The target is the DUF2262 domain-containing protein from Eubacteriales Family XIII. Incertae Sedis.

Target sequence: MEKTITIDGNKFMLEEDGVYCGAYLGKMNVWGRDTDIVLETEEQIGEVIDKFVEKIAWLNDNRTAVLDVFMEENYDFIDFVNEEYNTEITEDDFRDALFVGNVYIFINGRNSEFSFDLDAEPDYLCGHLANMMISGRYEIEFGGLNG

Starting minibinder sequence: MSRSHFPITVKRDGEDIRYVGDLPTRPRAERAVEALRKEYPDAEVTLYEIVYDPERGLVVLRETVYN

Predicted complex (target, then binder):
Amino acid sequence: MEKTITIDGNKFMLEEDGVYCGAYLGKMNVWGRDTDIVLETEEQIGEVIDKFVEKIAWLNDNRTAVLDVFMEENYDFIDFVNEEYNTEITEDDFRDALFVGNVYIFINGRNSEFSFDLDAEPDYLCGHLANMMISGRYEIEFGGLNG
Amino acid sequence: MSRSHFPITVKRDGEDIRYVGDLPTRPRAERAVEALRKEYPDAEVTLYEIVYDPERGLVVLRETVYN
Repeated sequence: MEKTITIDGNKFMLEEDGVYCGAYLGKMNVWGRDTDIVLETEEQIGEVIDKFVEKIAWLNDNRTAVLDVFMEENYDFIDFVNEEYNTEITEDDFRDALFVGNVYIFINGRNSEFSFDLDAEPDYLCGHLANMMISGRYEIEFGGLNG
Repeated sequence: MSRSHFPITVKRDGEDIRYVGDLPTRPRAERAVEALRKEYPDAEVTLYEIVYDPERGLVVLRETVYN
């Protein structure tokens, strides 16, 4: 198994120990930030690169759609932050604070897992991470806070 | 009901210090638990099996605590 591969000019390294042993870890730009990515497959890595790149591209192209789903489930945090910290942030302020902290992608043929955590700066999630899950048909689901 | 998901939490002194979510199968999640117990030998690692129920929300089907 190749220890290092390059995907769209980004180096990914095979993890030989730990939680993601057997997966490739690297960084790619997601929503304007260098973001930690885990790519896992039981197939040969070269066979899944195109599908992986497609998923990352989709994520970069669909920030608004992802955040729409998140906000539908979590708009109460706006009121909580405003009351707790005596502020007047808006939904747009909250949305602007959100970024992707890490991405996990598993691909085996037609089976896939595609999930990521949203974090916030300023920390309008109050120390929580918001798990988002994307189906193979690119259906967006909120998976919970702190996961 | 949705399919099962297998998130893992790591607690030390009553505080969540790490979360690993959405691993594809229970055996894969159990390998992650093994790795987490090595990395955090003084912590409590908990493996969950959860599903989404349209009426009840996220439902915990199984909880396994590793000491």

All structures and binding effects described here came from computer prediction rather than laboratory measurement.

## Design 1: D22L

When D22L was applied to the binder, predicted binding rose sharply. Asp22, in a binder loop, had rested against target Ser115, whereas leucine also reached target Asn102, Tyr104, Phe116 and Asp117. The wider contact need not be the cause: removing a negative charge near the target's Asp117 may have mattered more. The replacement was carried forward.

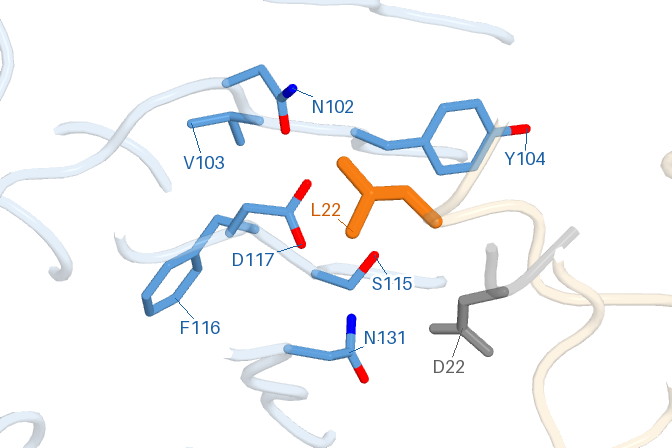
D22L, with the old side chain in gray, the new one in orange and target residues, including Tyr104, Ser115 and Asp117, in blue. Throughout, dashed lines are the polar contacts of just the one model drawn; the discussion ignores those that don't recur across predictions.

## Design 2: R28L

Computed against the best design so far, R28L was strongly negative for binding. Arg28, on the binder's helix, had formed a salt bridge with target Glu40 and a hydrogen bond to the backbone of target Val19. Leucine's side chain can make neither, which probably explains the drop, although its own position could not be modelled reliably.

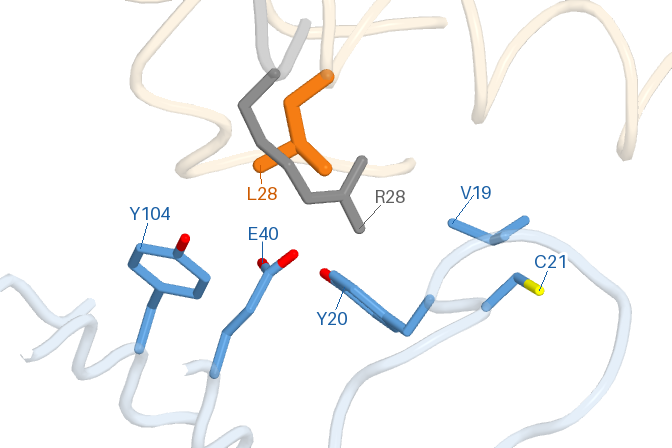
R28L with target Val19, Tyr20 and Glu40.

## Design 3: H5R+Y19E

H5R+Y19E made the modelled binder much less sticky toward the target. At loop position 5, arginine traded histidine's contact with target Gly143 for one with Met133 and a hydrogen bond to Asn131. On the binder's second strand, Tyr19 had leaned on target Asn146, while glutamate found no lasting partner. This design alone could not divide the cost between the replacements.

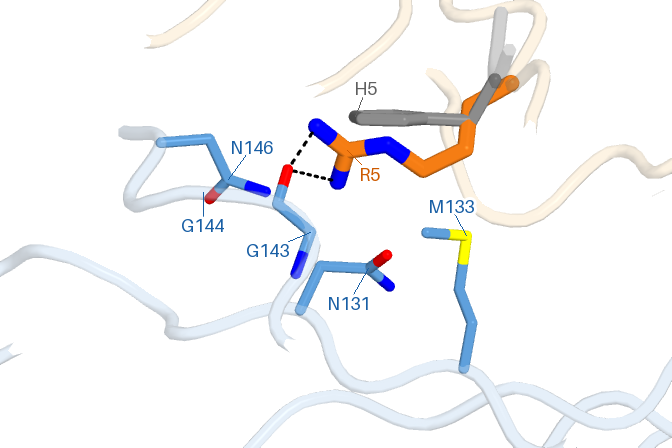
H5R with target Asn131, Met133 and Gly143.

## Design 4: R18I

With R18I in the binder, predicted binding went down. Arg18, on the second strand, had only grazed target Val19, and isoleucine made no consistent contact. So small a difference did not explain the loss.

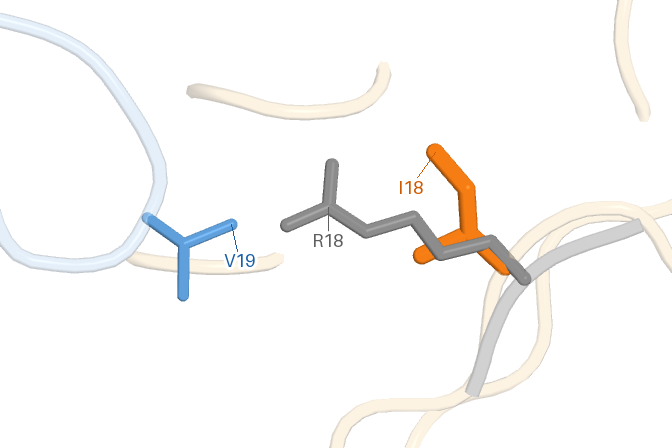
R18I with target Val19.

## Design 5: Y19L

Compared with the best design so far, Y19L came out negative for computed binding. The binder's Tyr19 had lain against target Asn146, but leucine failed to settle on the target. A long aromatic side chain seems better able to span the gap from this strand.

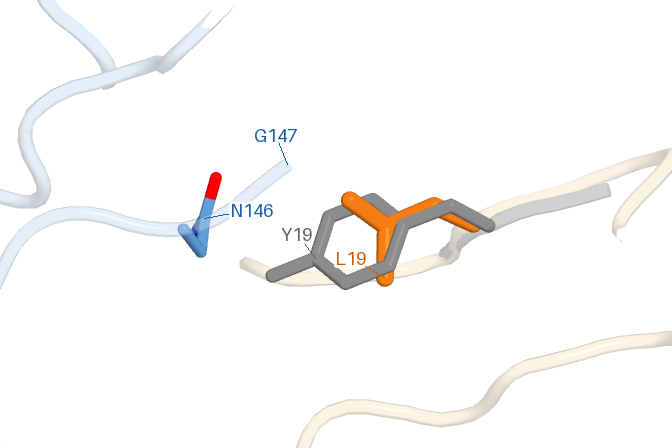
Y19L with target Asn146 and Gly147.

## Design 6: L58N

In the prediction, L58N rendered the binder stickier toward the target. Leu58, on the binder's fourth strand, had sat against target Gly144. Asparagine instead formed hydrogen bonds to target Asn146 and the backbone of Leu145, suggesting that this stretch of strand prefers a polar partner to a greasy one. L58N joined D22L in the best design so far.

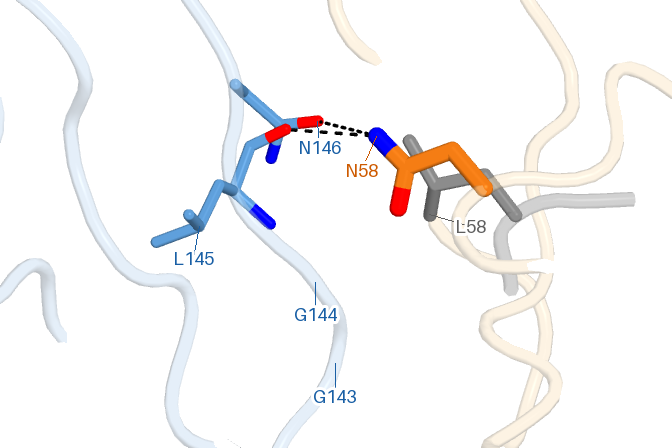
L58N with target Gly144, Leu145 and Asn146.

## Design 7: L23Q

Once L23Q was introduced, predicted binding fell. Leu23, in a binder loop, had brushed target Tyr20 and Tyr104, and glutamine kept only the faint touch on Tyr20. Next door, binder Leu22 lost a backbone hydrogen bond to target Ser115. Leucine may help seat this loop beside the target's aromatic rings.

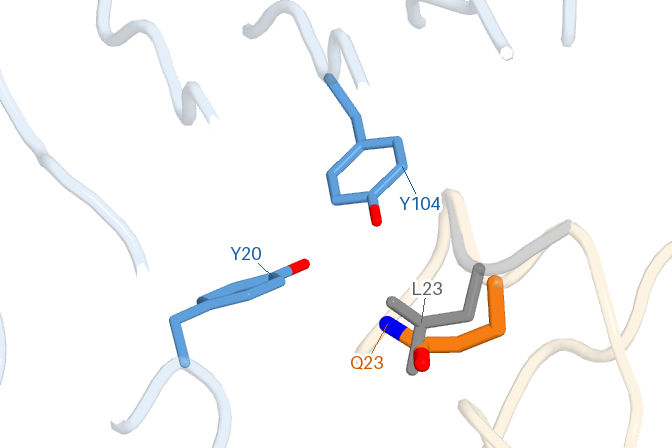
L23Q with target Tyr20 and Tyr104.

## Design 8: V20L+L23A

Set against the best design so far, V20L+L23A was heavily negative for computed binding. On the binder's second strand, Leu20 kept valine's contact with target Val19 and added Tyr20. Ala23 lost leucine's light hold on the target tyrosines, and binder Leu22 came away from target Ser115. The loop may have been unsettled, though neither replacement was tested alone.

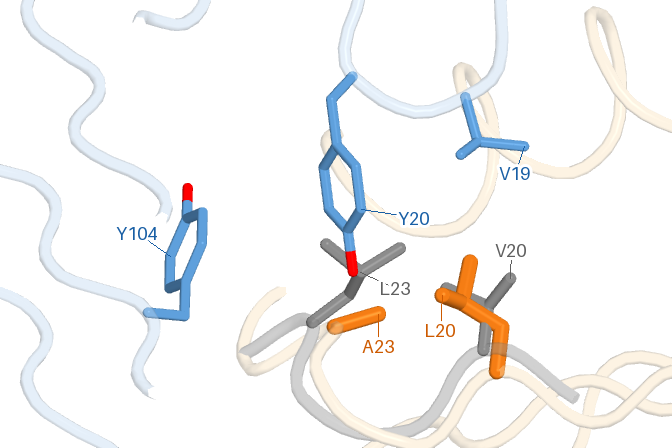
V20L+L23A with target Val19, Tyr20 and Tyr104.

## Design 9: L22G

L22G left the modelled binder about as sticky as before. Binder Leu22 had covered target Asn102 through Tyr104 and Ser115 through Asp117, while glycine merely skimmed Ser115, Asp117 and Asn131. That so much packing could vanish without a clear cost suggests D22L helped mainly by removing aspartate. Leucine stayed in the best design so far.

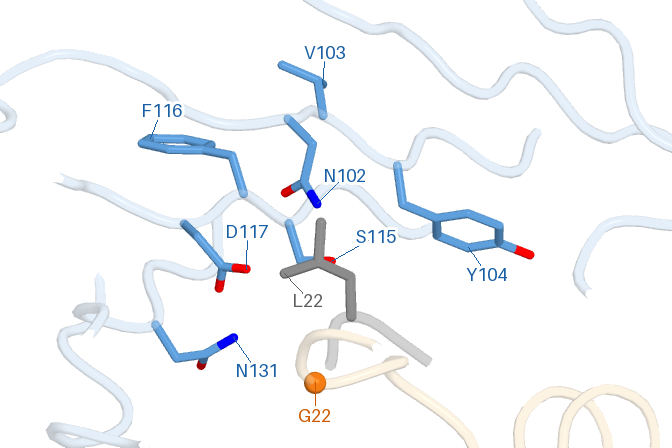
L22G with target Asn102, Tyr104, Ser115 and Asp117.

## Design 10: A35V

When A35V was applied, predicted binding dropped steeply. Ala35, on the binder's helix, had nestled against target Gly18, and valine touched Val19 as well. Along the same helix, binder Arg28 lost its packing against target Glu40. A branched side chain may be too bulky for so close an approach, and valine also suits helices less well than alanine.

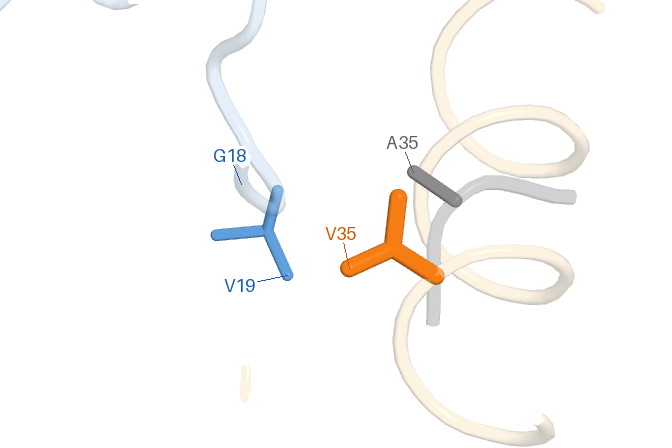
A35V with target Gly18 and Val19.

## Design 11: R3H

Computed against the best design so far, R3H was strongly negative for binding. Arg3, in the binder's opening loop, had made a salt bridge with target Glu113. Histidine still touched target Met133 and hydrogen-bonded to Glu141, but the bridge disappeared, along with contacts elsewhere. Shorter and mostly uncharged, it was probably a poor substitute near these acidic residues.

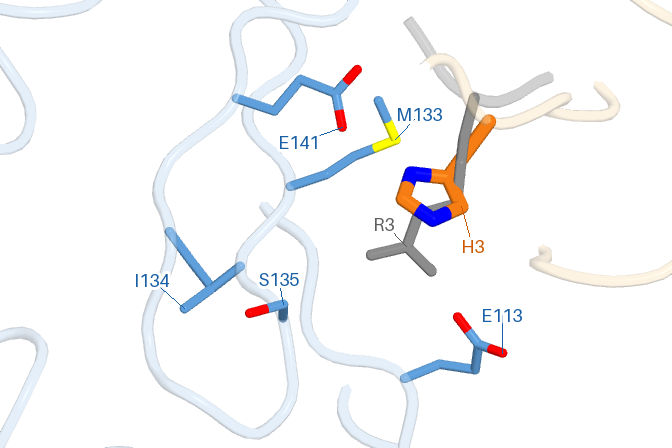
R3H with target Glu113, Met133 and Glu141.

## Design 12: L22H

L22H made the binder less sticky in the prediction. Histidine formed hydrogen bonds to target Tyr20 and Asn102, but gave up leucine's packing on Val103 and Ser115 through Asp117. Since glycine had been tolerated, lost packing alone is an unlikely cause. Fitting a rigid, polar ring here may carry its own cost.

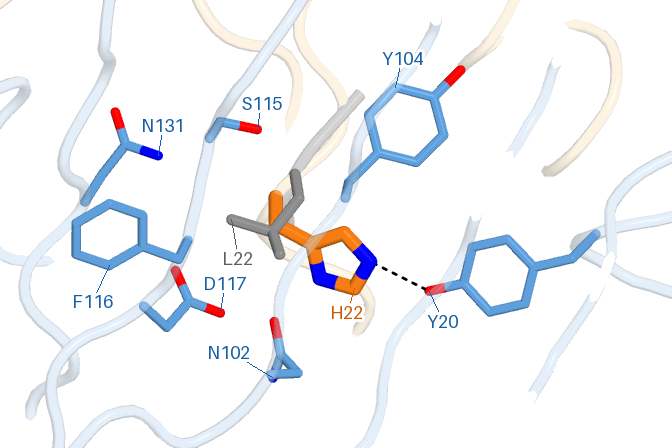
L22H with target Tyr20, Asn102, Tyr104 and Ser115.

## Design 13: Y52R

With Y52R in place, predicted binding fell a long way. Tyr52, on the binder's third strand, had hydrogen-bonded to target Glu73 and lain across it and Phe142, Gly143 and Gly144. Arginine gained a salt bridge to Glu73 but packed only against Phe142 and Gly143. Glycines leave the backbone exposed, and a flat ring probably covers that surface better than a flexible chain.

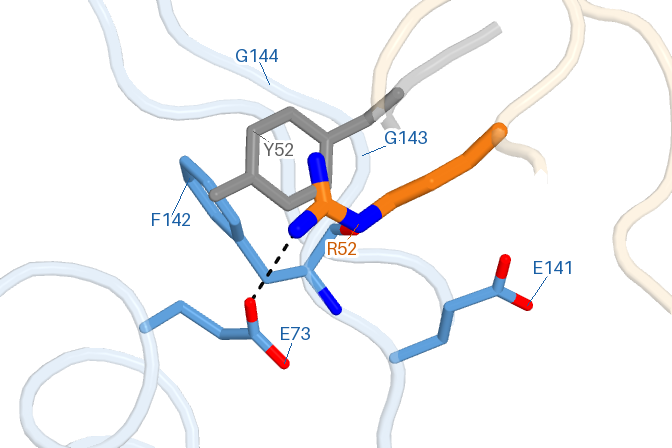
Y52R with target Glu73, Phe142, Gly143 and Gly144.

## Design 14: H5R+L22V

Relative to the best design so far, H5R+L22V was negative for computed binding. Binder Arg5 kept histidine's contact with target Asn131 but exchanged its hydrogen bond to Asn146 for one to the Gly143 backbone. Binder Val22 retained only target Tyr104 from leucine's broad footprint. Either loop replacement could have contributed.

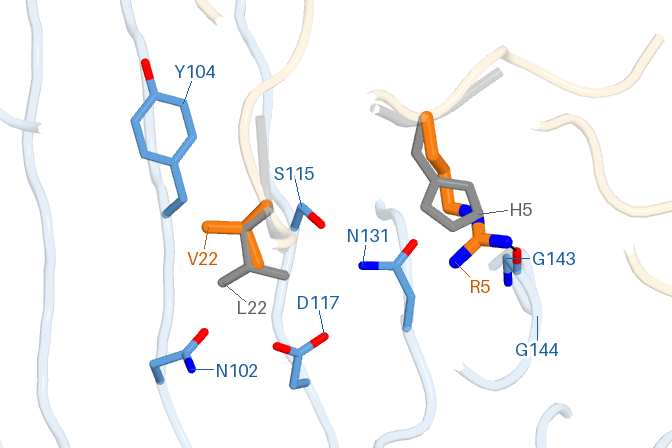
H5R+L22V with target Tyr104, Ser115, Asn131 and Gly143.

## Design 15: H5R

On its own, H5R rendered the modelled binder far less sticky. Binder His5 had touched target Asn131 and hydrogen-bonded to Asn146, whereas arginine lay against Met133. Every design containing Arg5 lost ground, so compact histidine appears to fit this polar spot better. The contacts did not clearly explain why the loss was milder alongside L22V.

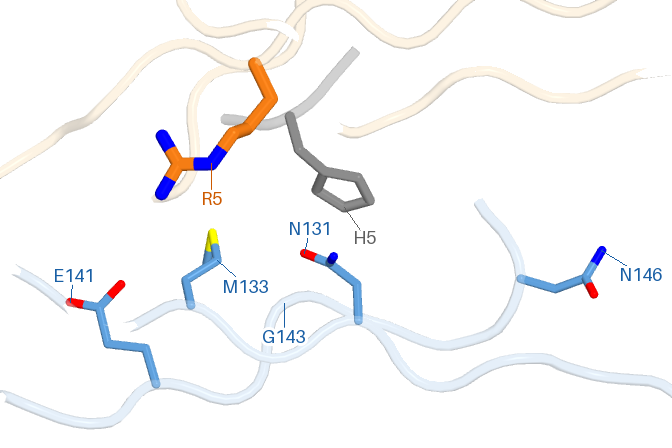
H5R with target Asn131, Met133 and Asn146.

## Design 16: R28P

When R28P was applied to the binder, predicted binding went down. Proline made only glancing contact with target Glu40 and Tyr104, losing arginine's salt bridge to Glu40 and hydrogen bond to Val19. Proline can strain a helix, but helix-friendly leucine had also fared poorly, which points to the missing polar interactions.

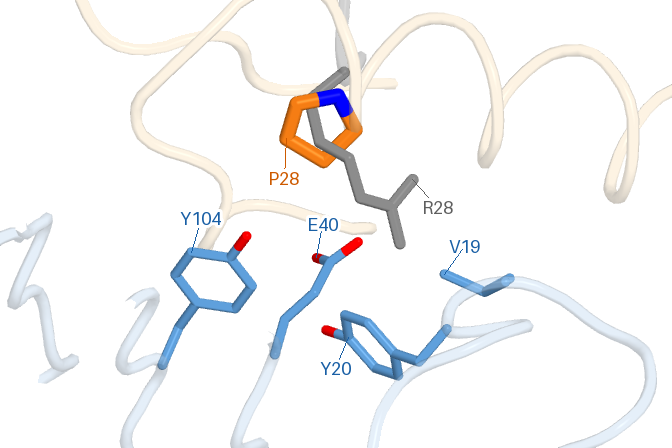
R28P with target Val19, Glu40 and Tyr104.

## Design 17: P24R+P54R

Compared with the best design so far, P24R+P54R was positive for computed binding. Binder Pro24 had rested on target Tyr104 and Glu113, while Arg24 lay against Glu113 and Met133 and hydrogen-bonded to Ser115 and the Phe114 backbone. In another binder loop, Arg54 turned proline's simple contact with target Glu73 into a salt bridge.

Binder Arg3 lost its bridge to target Glu113, perhaps tolerably because Arg24 now supplied positive charge nearby. Both arginines plausibly suited their acidic surroundings, though neither can be credited separately. Both were carried forward.

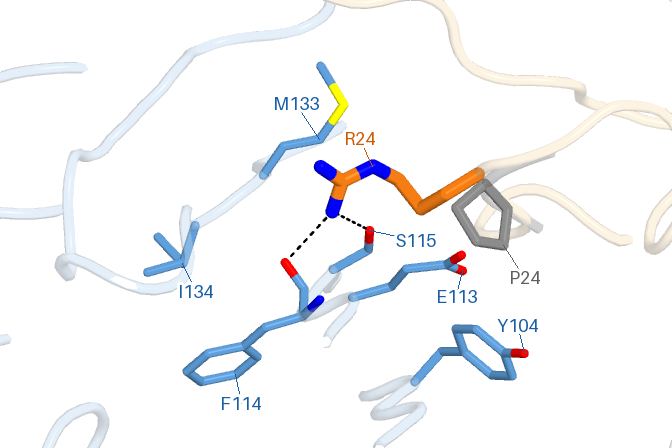
P24R with target Glu113, Phe114, Ser115 and Met133.

## Design 18: L36W

L36W left the modelled binder less sticky toward the target. Like leucine, tryptophan at this helix position touched target Val19, but binder Val20 shifted from target Val19 to Tyr20, and binder Tyr19 lost target Leu129. The large ring may have crowded its neighbors without finding a new partner.

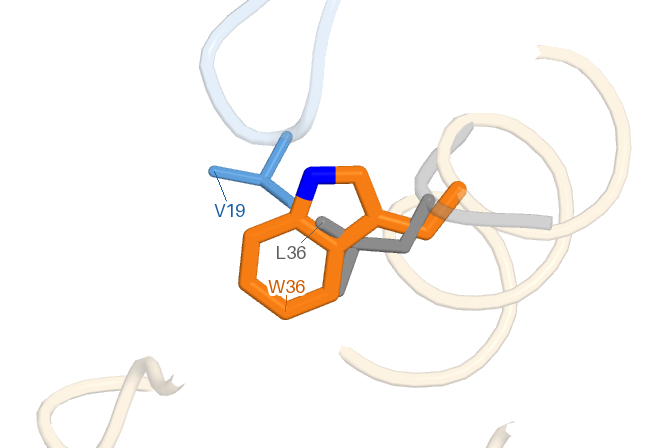
L36W with target Val19.

## The final design

The best design overall was design 17, carrying D22L+P24R+P54R+L58N. It was predicted to bind far better than the start, with a confidently modelled interface.

Final sequence: MSRSHFPITVKRDGEDIRYVGLLRTRPRAERAVEALRKEYPDAEVTLYEIVYDRERGNVVLRETVYN

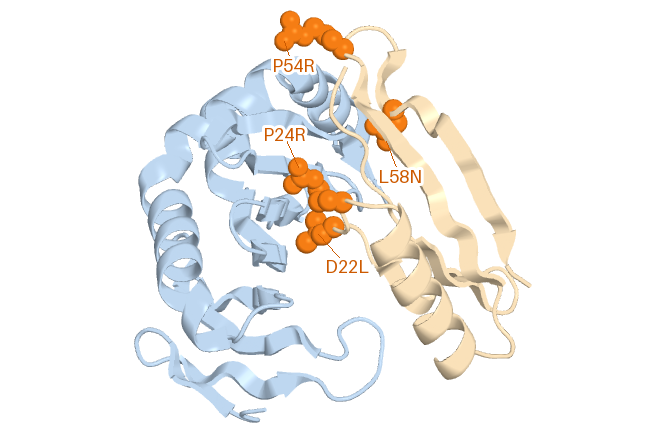
The final complex, with the target in pale blue, the binder in pale orange and side chains that differ from the start as orange spheres.

## What this target wants from a binder

The predictions favored arginines facing the target's glutamates: binder Arg28 at Glu40, Arg3 near Glu113 and Glu141, and, as a pair, Arg24 at Glu113 and Arg54 at Glu73. Along the target strand from Phe142 to Asn146, they favored rings and hydrogen-bonding groups, supplied by binder Tyr52, Tyr19, His5 and Asn58.

Elsewhere on the binder, they favored leucine or glycine at position 22, leucine at 23 and 36, and a small alanine at 35. Choices to avoid were aspartate or histidine at 22, extra bulk facing target Gly18 and Val19, and isoleucine in place of binder Arg18. Positive charge also needed the right setting: arginine at 5 or 52 sharply weakened predicted binding, at 52 despite a new salt bridge.